# Editing a minibinder against shikimate kinase

The target is shikimate kinase from Xanthomonadaceae.

Target sequence: MAESIVVYGPMASGKSLNAEAICQAYGLKRVVELDERLQRKGEDWQLSQNDVVMLTNDQALAERTAQRMRVKTVAITEARLRVGAAWRALR

Starting binder sequence: SEELRRRLLRILIRSGIFTPEQIQQNLDWFNMLPDEEEQEGALEQVIKELRRELKKKKAAKKKKKKKQ

Predicted complex (target, then binder):
């Protein structure tokens, strides 16, 4: 069981494409897309302090979410470095 | 590439959905990409994702109007 993180980076920075690789690099299990406003209540915010990579384009939202959940933010540039060779570049 | 950076900036400004801070974050990321090929891929992806976001916004407005 590992502490969740909130990964932020701008549109098209590769967050979603590399979400699984980020999970592997940080020892996490699930991905939650914070920027997608799902209409199904009760499931949109099944956020956990553990085992989740949370993704957002919005750094301010990432910081607010991380503070609320008592977890850390990670810039996409840092996540890319952690993933290393497994990173899938946009081409 | 200066040309690709200018295209990205123009697209982000013209979309009308980003704050100046968000635009700057996009540019900073874009400038960190290691080569022009990856910059071209990123620009293409921005256009694709932006089109999806604008379609979502238009659909949400239509749904709200219909409910009224």
């Amino acid at each position: 069981m590992a502490e969740s993180i909130v990964v932020y980076g701008p549109m098209a920075s590769g967050k979603s494409l590399n979400a699984e690789a980020i999970c592997q690099a940080y020892g996490l299990k699930r991905v939650v897309e914070l920027d997608e406003r799902l209409q199904r209540k009760g499931e949109d915010w099944q956020l956990s302090q553990n085992d989740v990579v949370m993704l957002t384009n919005d750094q301010a939202l990432a910081e607010r979410t991380a503070q609320r959940m008592r977890v850390k933010t990670v810039a996409i540039t840092e996540a890319r470095l952690r993933v290393g060779a497994a990173w899938r570049a946009l081409r | 590439s200066e040309e690709l950076r200018r295209r990205l900036l123009r697209i982000l400004i013209r979309s009308g959905i980003f704050t100046p801070e968000q635009i700057q974050q996009n540019l900073d990321w874009f400038n960190m990409l290691p080569d022009e090929e990856e910059q071209e891929g990123a620009l293409e992806q921005v256009i694709k994702e932006l089109r999806r976001e604008l379609k979502k916004k238009k659909a949400a407005k239509k749904k709200k109007k219909k409910k009224q």

Every structure and binding outcome described here is computed, not measured.

## 1. What does N26S do to the starting binder?

N26S is predicted to strengthen binding greatly, and this mutant becomes the parent, the design on which further edits are made. In the binder's second helix, Ser26 rests against target Pro10 just as Asn26 did, while binder Glu37 loses its packing against target Arg91. A smaller side chain may fit more comfortably beside the proline ring, but the contacts do not explain so large a gain.

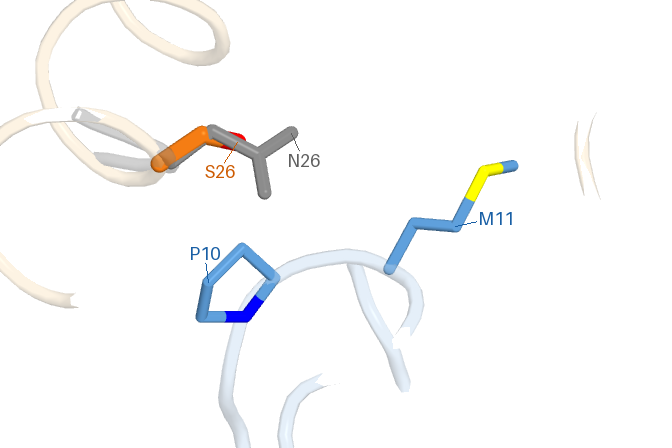
N26S beside target Pro10 and Met11, with the old side chain in gray, the new one in orange and target residues in blue. Here and below, any dashes link polar atoms that lie close in one sampled model; the discussion ignores those that don't recur across predictions.

## 2. How does L50K compare with the parent?

With L50K, predicted binding is weaker, so Leu50 stays. Both leucine and lysine only graze target Met11 from this spot in the binder's third helix. A charged side chain may be a poorer neighbor for the nonpolar methionine.

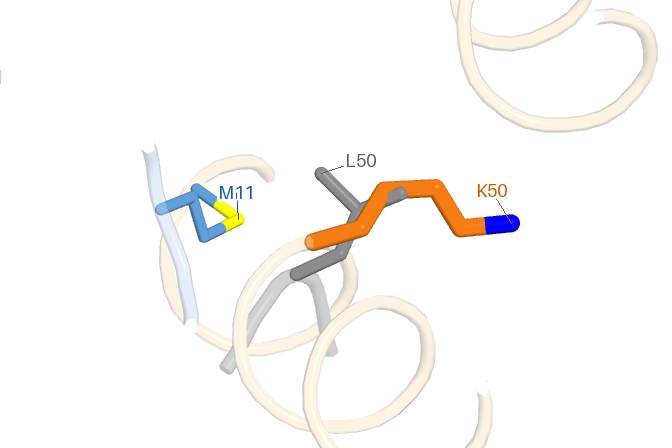
L50K near target Met11.

## 3. What happens with V46L?

V46L ranks better and becomes the parent. Val46, in the third helix, touched target Ala12, whereas Leu46 lies against both Ala12 and Met11. The extra reach probably lets it bury more of this nonpolar stretch of target loop.

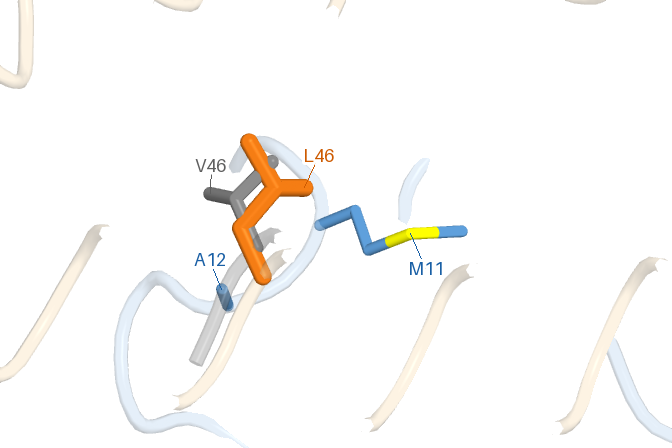
V46L with target Met11 and Ala12.

## 4. What is the effect of F18W?

Predicted affinity is much lower with F18W, and the parent keeps Phe18. Either ring sits against target Met11 from this binder loop, so the contacts do not account for the drop. The larger indole of tryptophan may fit the space poorly.

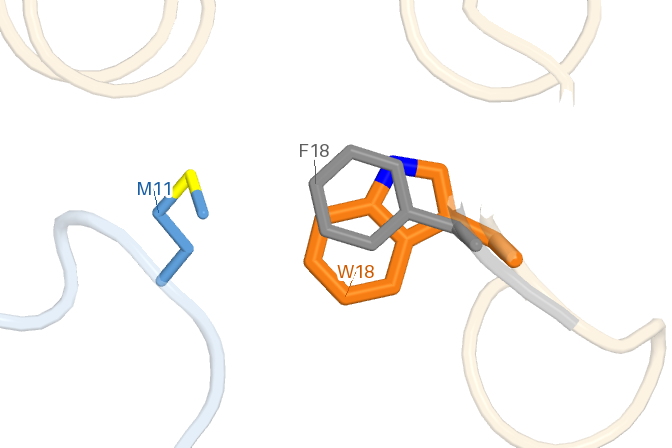
F18W beside target Met11.

## 5. How does E49P fare?

E49P is much less likely to bind, by the model, and is dropped. Binder Glu49 lay against target Met11 and Ala12 and formed a hydrogen bond to the Ala12 backbone. Pro49 keeps only Met11. Binder Trp29 and Gln45 also lose Ala12, although Glu53 gains Met11. Proline lacks a backbone NH and tends to kink helices, so distortion of the third helix could explain these wider shifts.

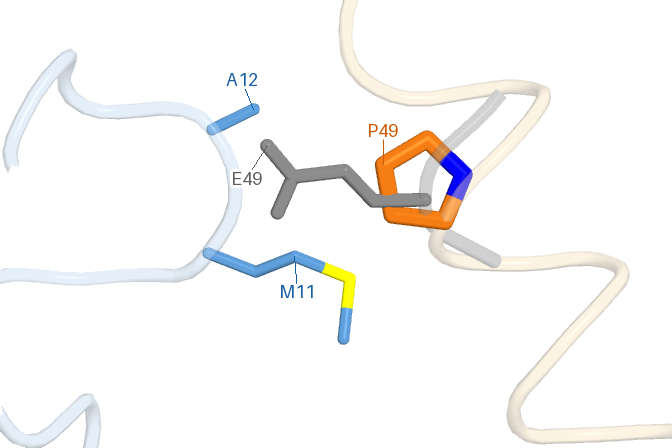
E49P with target Met11 and Ala12.

## 6. What comes of W29Y + D35E?

W29Y + D35E ranks far worse, and neither edit is kept. The model cannot place this mutant reliably on the target. In the parent, Trp29 of the second helix covers target Pro10, Ala12 and Ser13, while Asp35, in a loop, has no consistent partner. Shrinking the aromatic ring is the likelier cause, though the paired edits cannot be separated.

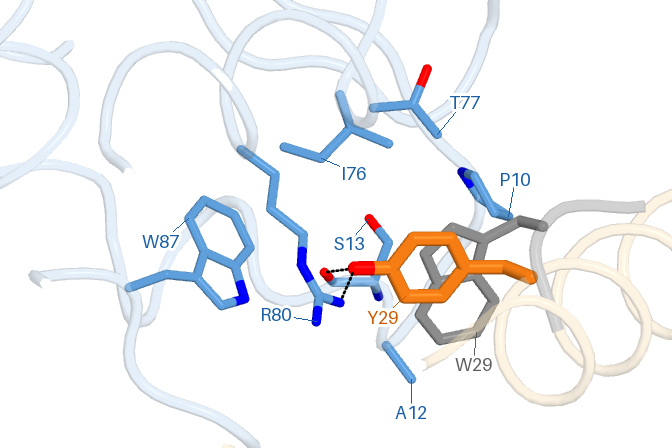
W29Y among target Pro10, Ala12, Ser13, Ile76, Thr77, Arg80 and Trp87.

## 7. What does E37I + Q45F change?

E37I + Q45F is predicted to weaken binding sharply, leaving the parent in place. In the third helix, Glu37 formed a salt bridge with target Arg91, and Gln45 lay against target Ala12 and Leu90. Isoleucine removes the charge and phenylalanine adds rigid bulk. Either could be responsible, and the mutant has no dependable bound structure to inspect.

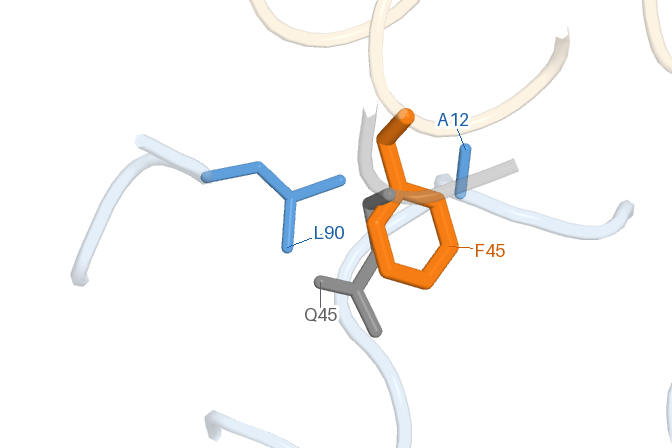
Q45F with target Ala12 and Leu90.

## 8. Where does Q25Y rank?

Q25Y ranks about level with the parent, which retains Gln25. From the second helix, glutamine made a hydrogen bond to target Gln59; tyrosine instead lies along target Tyr8, Gly9 and Pro10. Binder Trp29 also loses Ala12. The new packing seems roughly to offset what is given up.

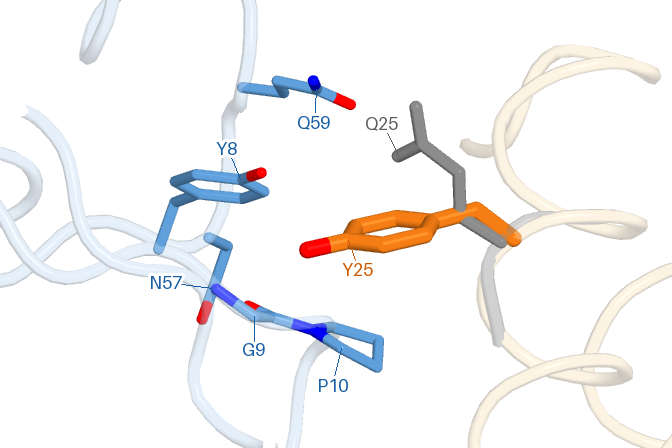
Q25Y with target Tyr8, Gly9, Pro10, Asn57 and Gln59.

## 9. What happens with L33V + L50H?

Predicted binding is far weaker for L33V + L50H, so both leucines remain. The mutant's position on the target is uncertain. In the parent, loop residue Leu33 brushes target Arg80, and Leu50 now rests on target Met11. A polar histidine beside Met11 would echo the result with lysine, but the shorter valine may also contribute.

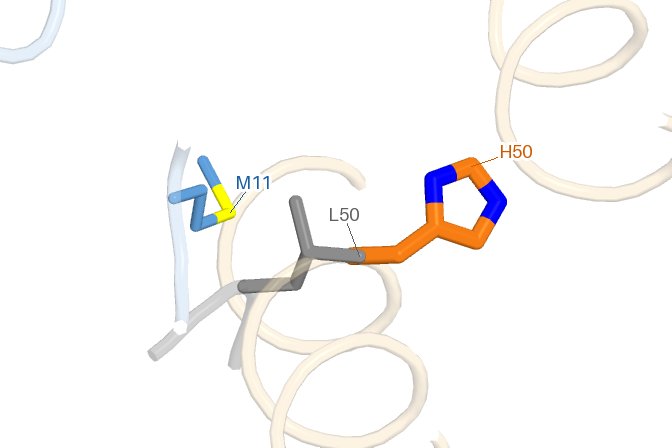
L50H beside target Met11.

## 10. How does E38Y + L46V fare?

E38Y + L46V is much less likely to bind, by the model, and is set aside with no reliable binding geometry. Glu38, in the third helix, formed a salt bridge with target Arg80 and touched target Ala89; neutral tyrosine cannot make that ion pair. Valine at 46 undoes the edit that reached target Met11. Both may cost something.

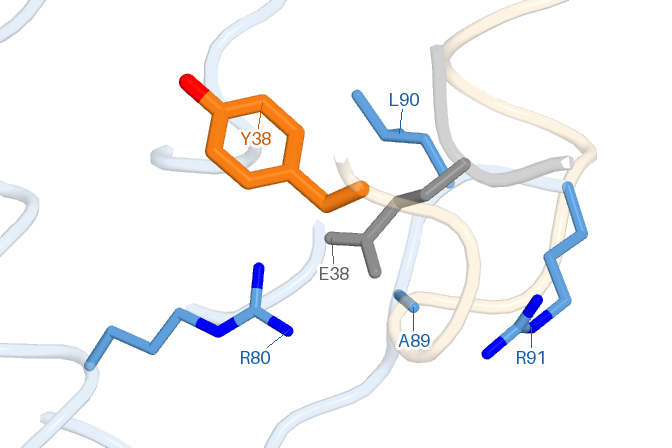
E38Y laid onto the parent's pose, with target Arg80, Ala89, Leu90 and Arg91.

## 11. What is the effect of G41S?

G41S ranks worse, and Gly41 stays. In the third helix, glycine only skimmed target Leu90 and Arg91. Serine presses against both and adds a hydrogen bond to the Leu90 backbone, but binder Glu38 loses its contact with target Ala89. Even a small side chain may crowd this spot, and a new hydrogen bond need not pay for that.

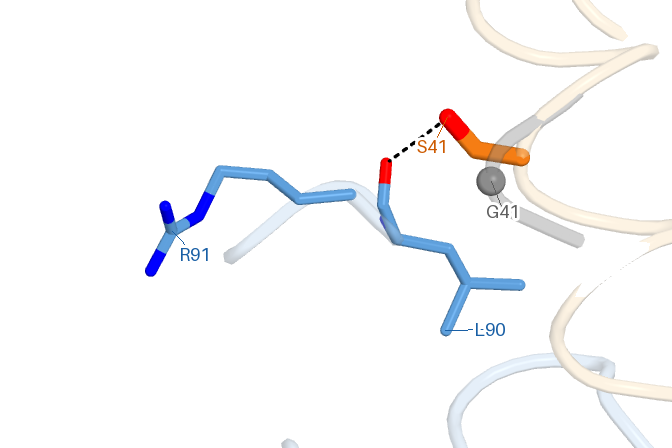
G41S with target Leu90 and Arg91.

## 12. What does S1D + L46F do?

Predicted affinity falls steeply with S1D + L46F, and the parent is unchanged. Neither serine nor aspartate at the binder's N terminus holds a contact with the target. Phe46 touches target Met11 and Ala12, as Leu46 did. An oversized ring is a plausible cause, but the contacts do not show it, and S1D cannot be excluded.

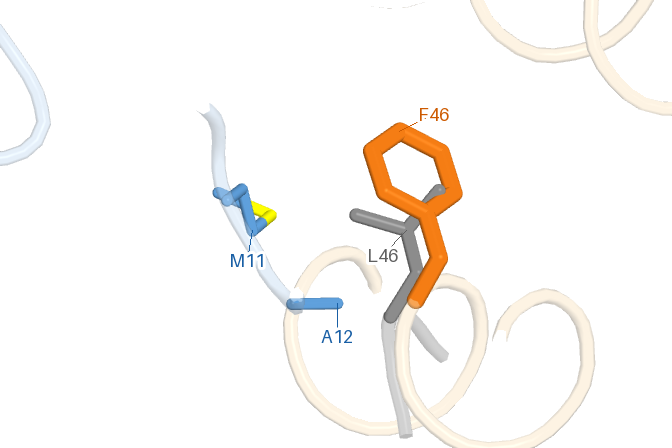
L46F with target Met11 and Ala12.

## 13. What comes of E37V?

E37V is predicted to weaken binding greatly and is discarded. Valine cannot replace the salt bridge from binder Glu37 to target Arg91, and the model finds no convincing placement. Together with the E37I mutant, this suggests that the charge matters, although both β-branched replacements also suit a helix less well than glutamate.

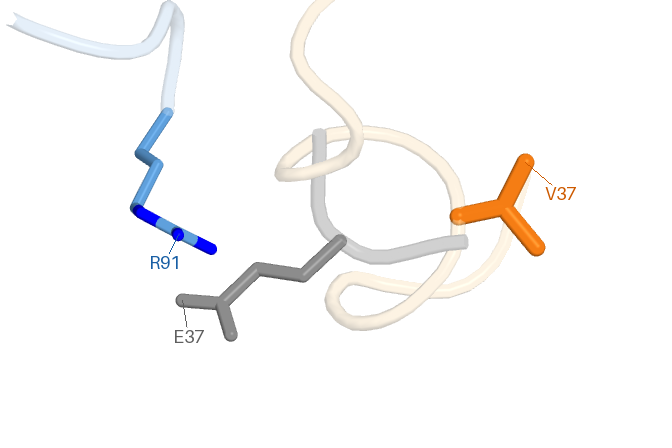
E37V laid onto the parent's pose, beside target Arg91.

## 14. How does S15A + A42M compare with the parent?

Predicted binding is stronger with S15A + A42M, and both edits pass into the new parent. Position 15, in the first helix, has no lasting target contact before or after. In the third helix, Ala42 only grazed target Ala12 and Leu90, while the longer Met42 settles against Ala12.

Binder Trp29 trades Ala12 for target Ile76, Thr77 and Arg80, and binder Glu49 loses both its packing and its hydrogen bond with Ala12. Methionine may fill a gap while alanine steadies the first helix, but neither edit is tested alone.

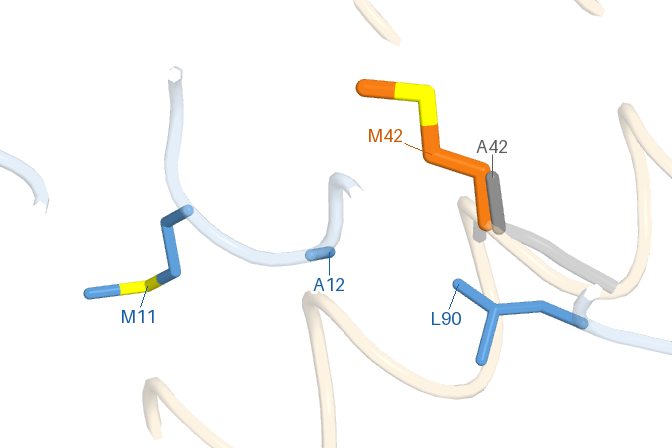
A42M with target Met11, Ala12 and Leu90.

## 15. What happens with Q25F + P34W?

Q25F + P34W ranks far worse and is not adopted; how it would sit on the target is unclear. Phenylalanine cannot keep binder Gln25's hydrogen bond to target Gln59, and tryptophan replaces a loop proline that lightly touched target Arg80. Since tyrosine was tolerated at 25, suspicion leans toward P34W, without proof.

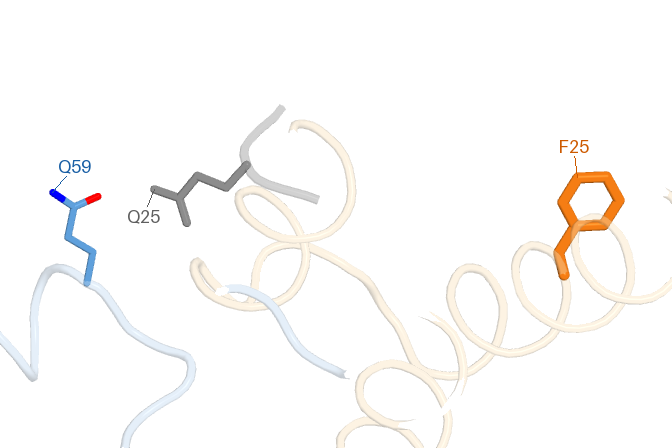
Q25F laid onto the parent's pose, beside target Gln59.

## 16. What does E53N change?

E53N leaves predicted affinity about the same, and the parent keeps Glu53. Both side chains make only glancing contact with target Met11 from the third helix, so the charge here seems to contribute little.

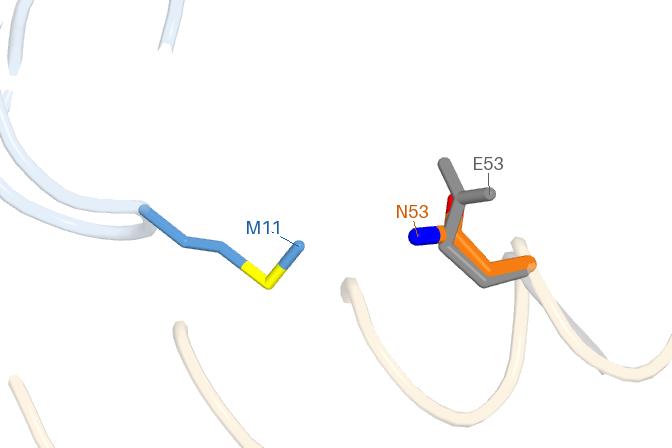
E53N near target Met11.

## 17. How does W29K fare?

W29K is far less likely to bind, by the model, so Trp29 is retained. The binder's indole spans target Pro10, Ser13, Ile76, Thr77, Arg80 and Trp87, whereas the lysine mutant has no trustworthy placement. A thin, positive side chain probably cannot fill this broad site and may be repelled by Arg80. A need for a large ring would also fit the W29Y mutant.

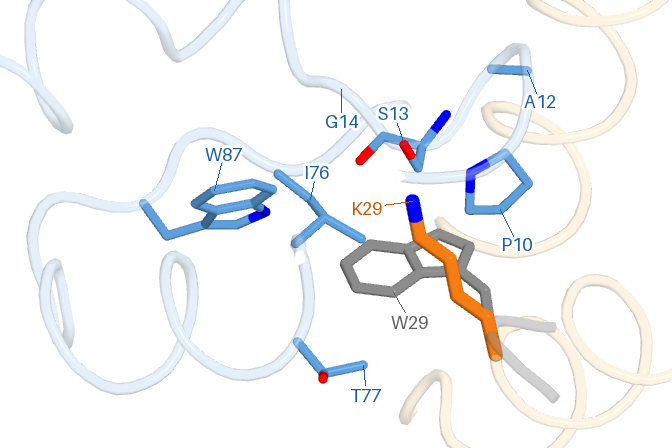
W29K laid onto the parent's pose, with target Pro10, Ala12, Ser13, Gly14, Ile76, Thr77 and Trp87.

## 18. What is the effect of E38D?

With E38D, predicted binding is much weaker, and Glu38 stays. Its salt bridge to target Arg80 and contact with target Ala89 give way to an uncertain complex. Aspartate keeps the charge but is one carbon shorter and less favorable in a helix. Alongside the E38Y mutant, this suggests that the site needs both charge and reach.

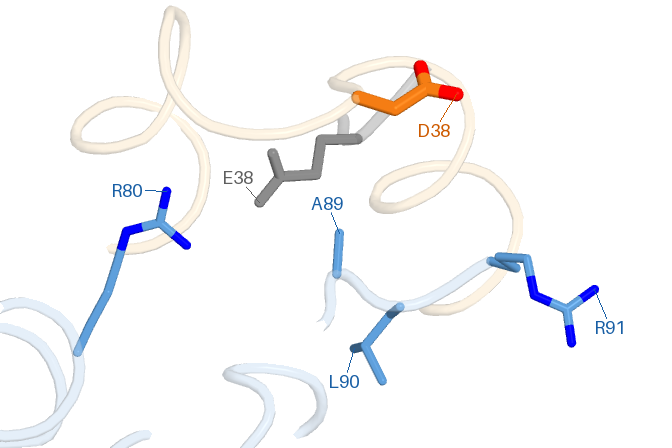
E38D with target Arg80, Ala89, Leu90 and Arg91.

## 19. What does L33F do?

Predicted affinity is lower with L33F, which is not carried forward. Phe33 leans on target Arg80, which Leu33 only brushed, but binder Leu46 loses target Ala12. The bulkier ring may nudge the binder away from a better fit elsewhere.

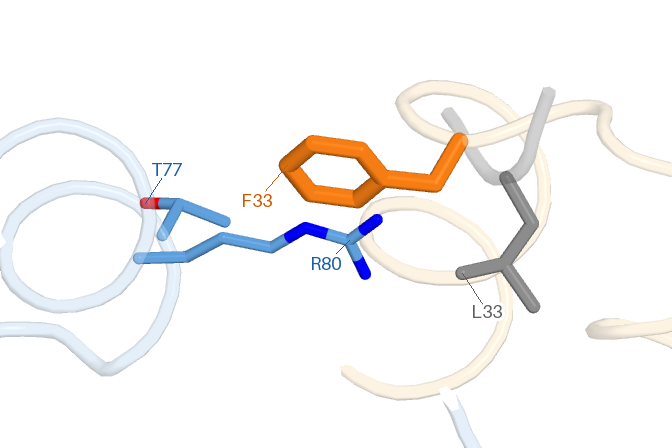
L33F with target Thr77 and Arg80.

## The best design and what the target wants

The best design carries N26S + V46L + S15A + A42M. It ranks far better than the start, and its predicted interface is confident.

Final binder sequence: SEELRRRLLRILIRAGIFTPEQIQQSLDWFNMLPDEEEQEGMLEQLIKELRRELKKKKAAKKKKKKKQ

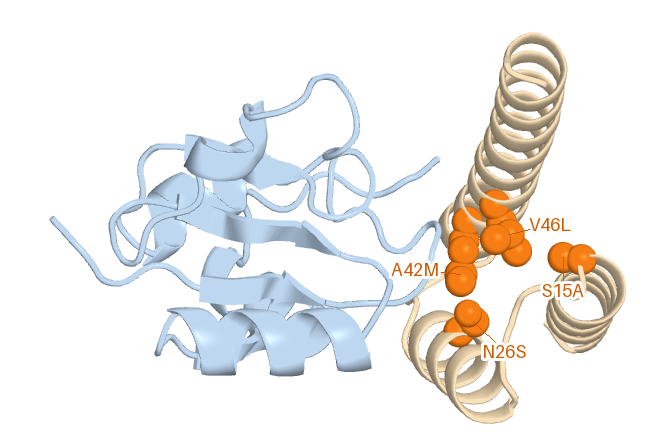
The whole final complex, with the target in pale blue, the binder in pale orange and side chains that differ from the start as orange spheres.

The predictions favor well-fitted nonpolar side chains around target Met11 and Ala12. Binder Phe18, Leu46 and Leu50 meet Met11, helped by Glu49, while Met42, Gln45 and Leu46 meet Ala12. Beside target Pro10, they favor a small serine at 26 and a broad tryptophan at 29, which also reaches Ile76, Thr77, Arg80 and Trp87. Binder Met32 adds packing on Thr77.

Opposite the target's arginines, the predictions favor acids: Glu38 for Arg80 and Glu37 for Arg91, which Asp35 also pairs with in the final model. Positions 25 and 53 are more forgiving, accepting tyrosine and asparagine respectively.

The model disfavors shortening Glu38, replacing Glu37 with a branched nonpolar residue, putting lysine at 29 or 50, and placing proline at 49. It also disfavors extra bulk at 18, 33 and 41, and possibly an aromatic ring at 46. An added contact appears to help only when the rest of the interface can accommodate it.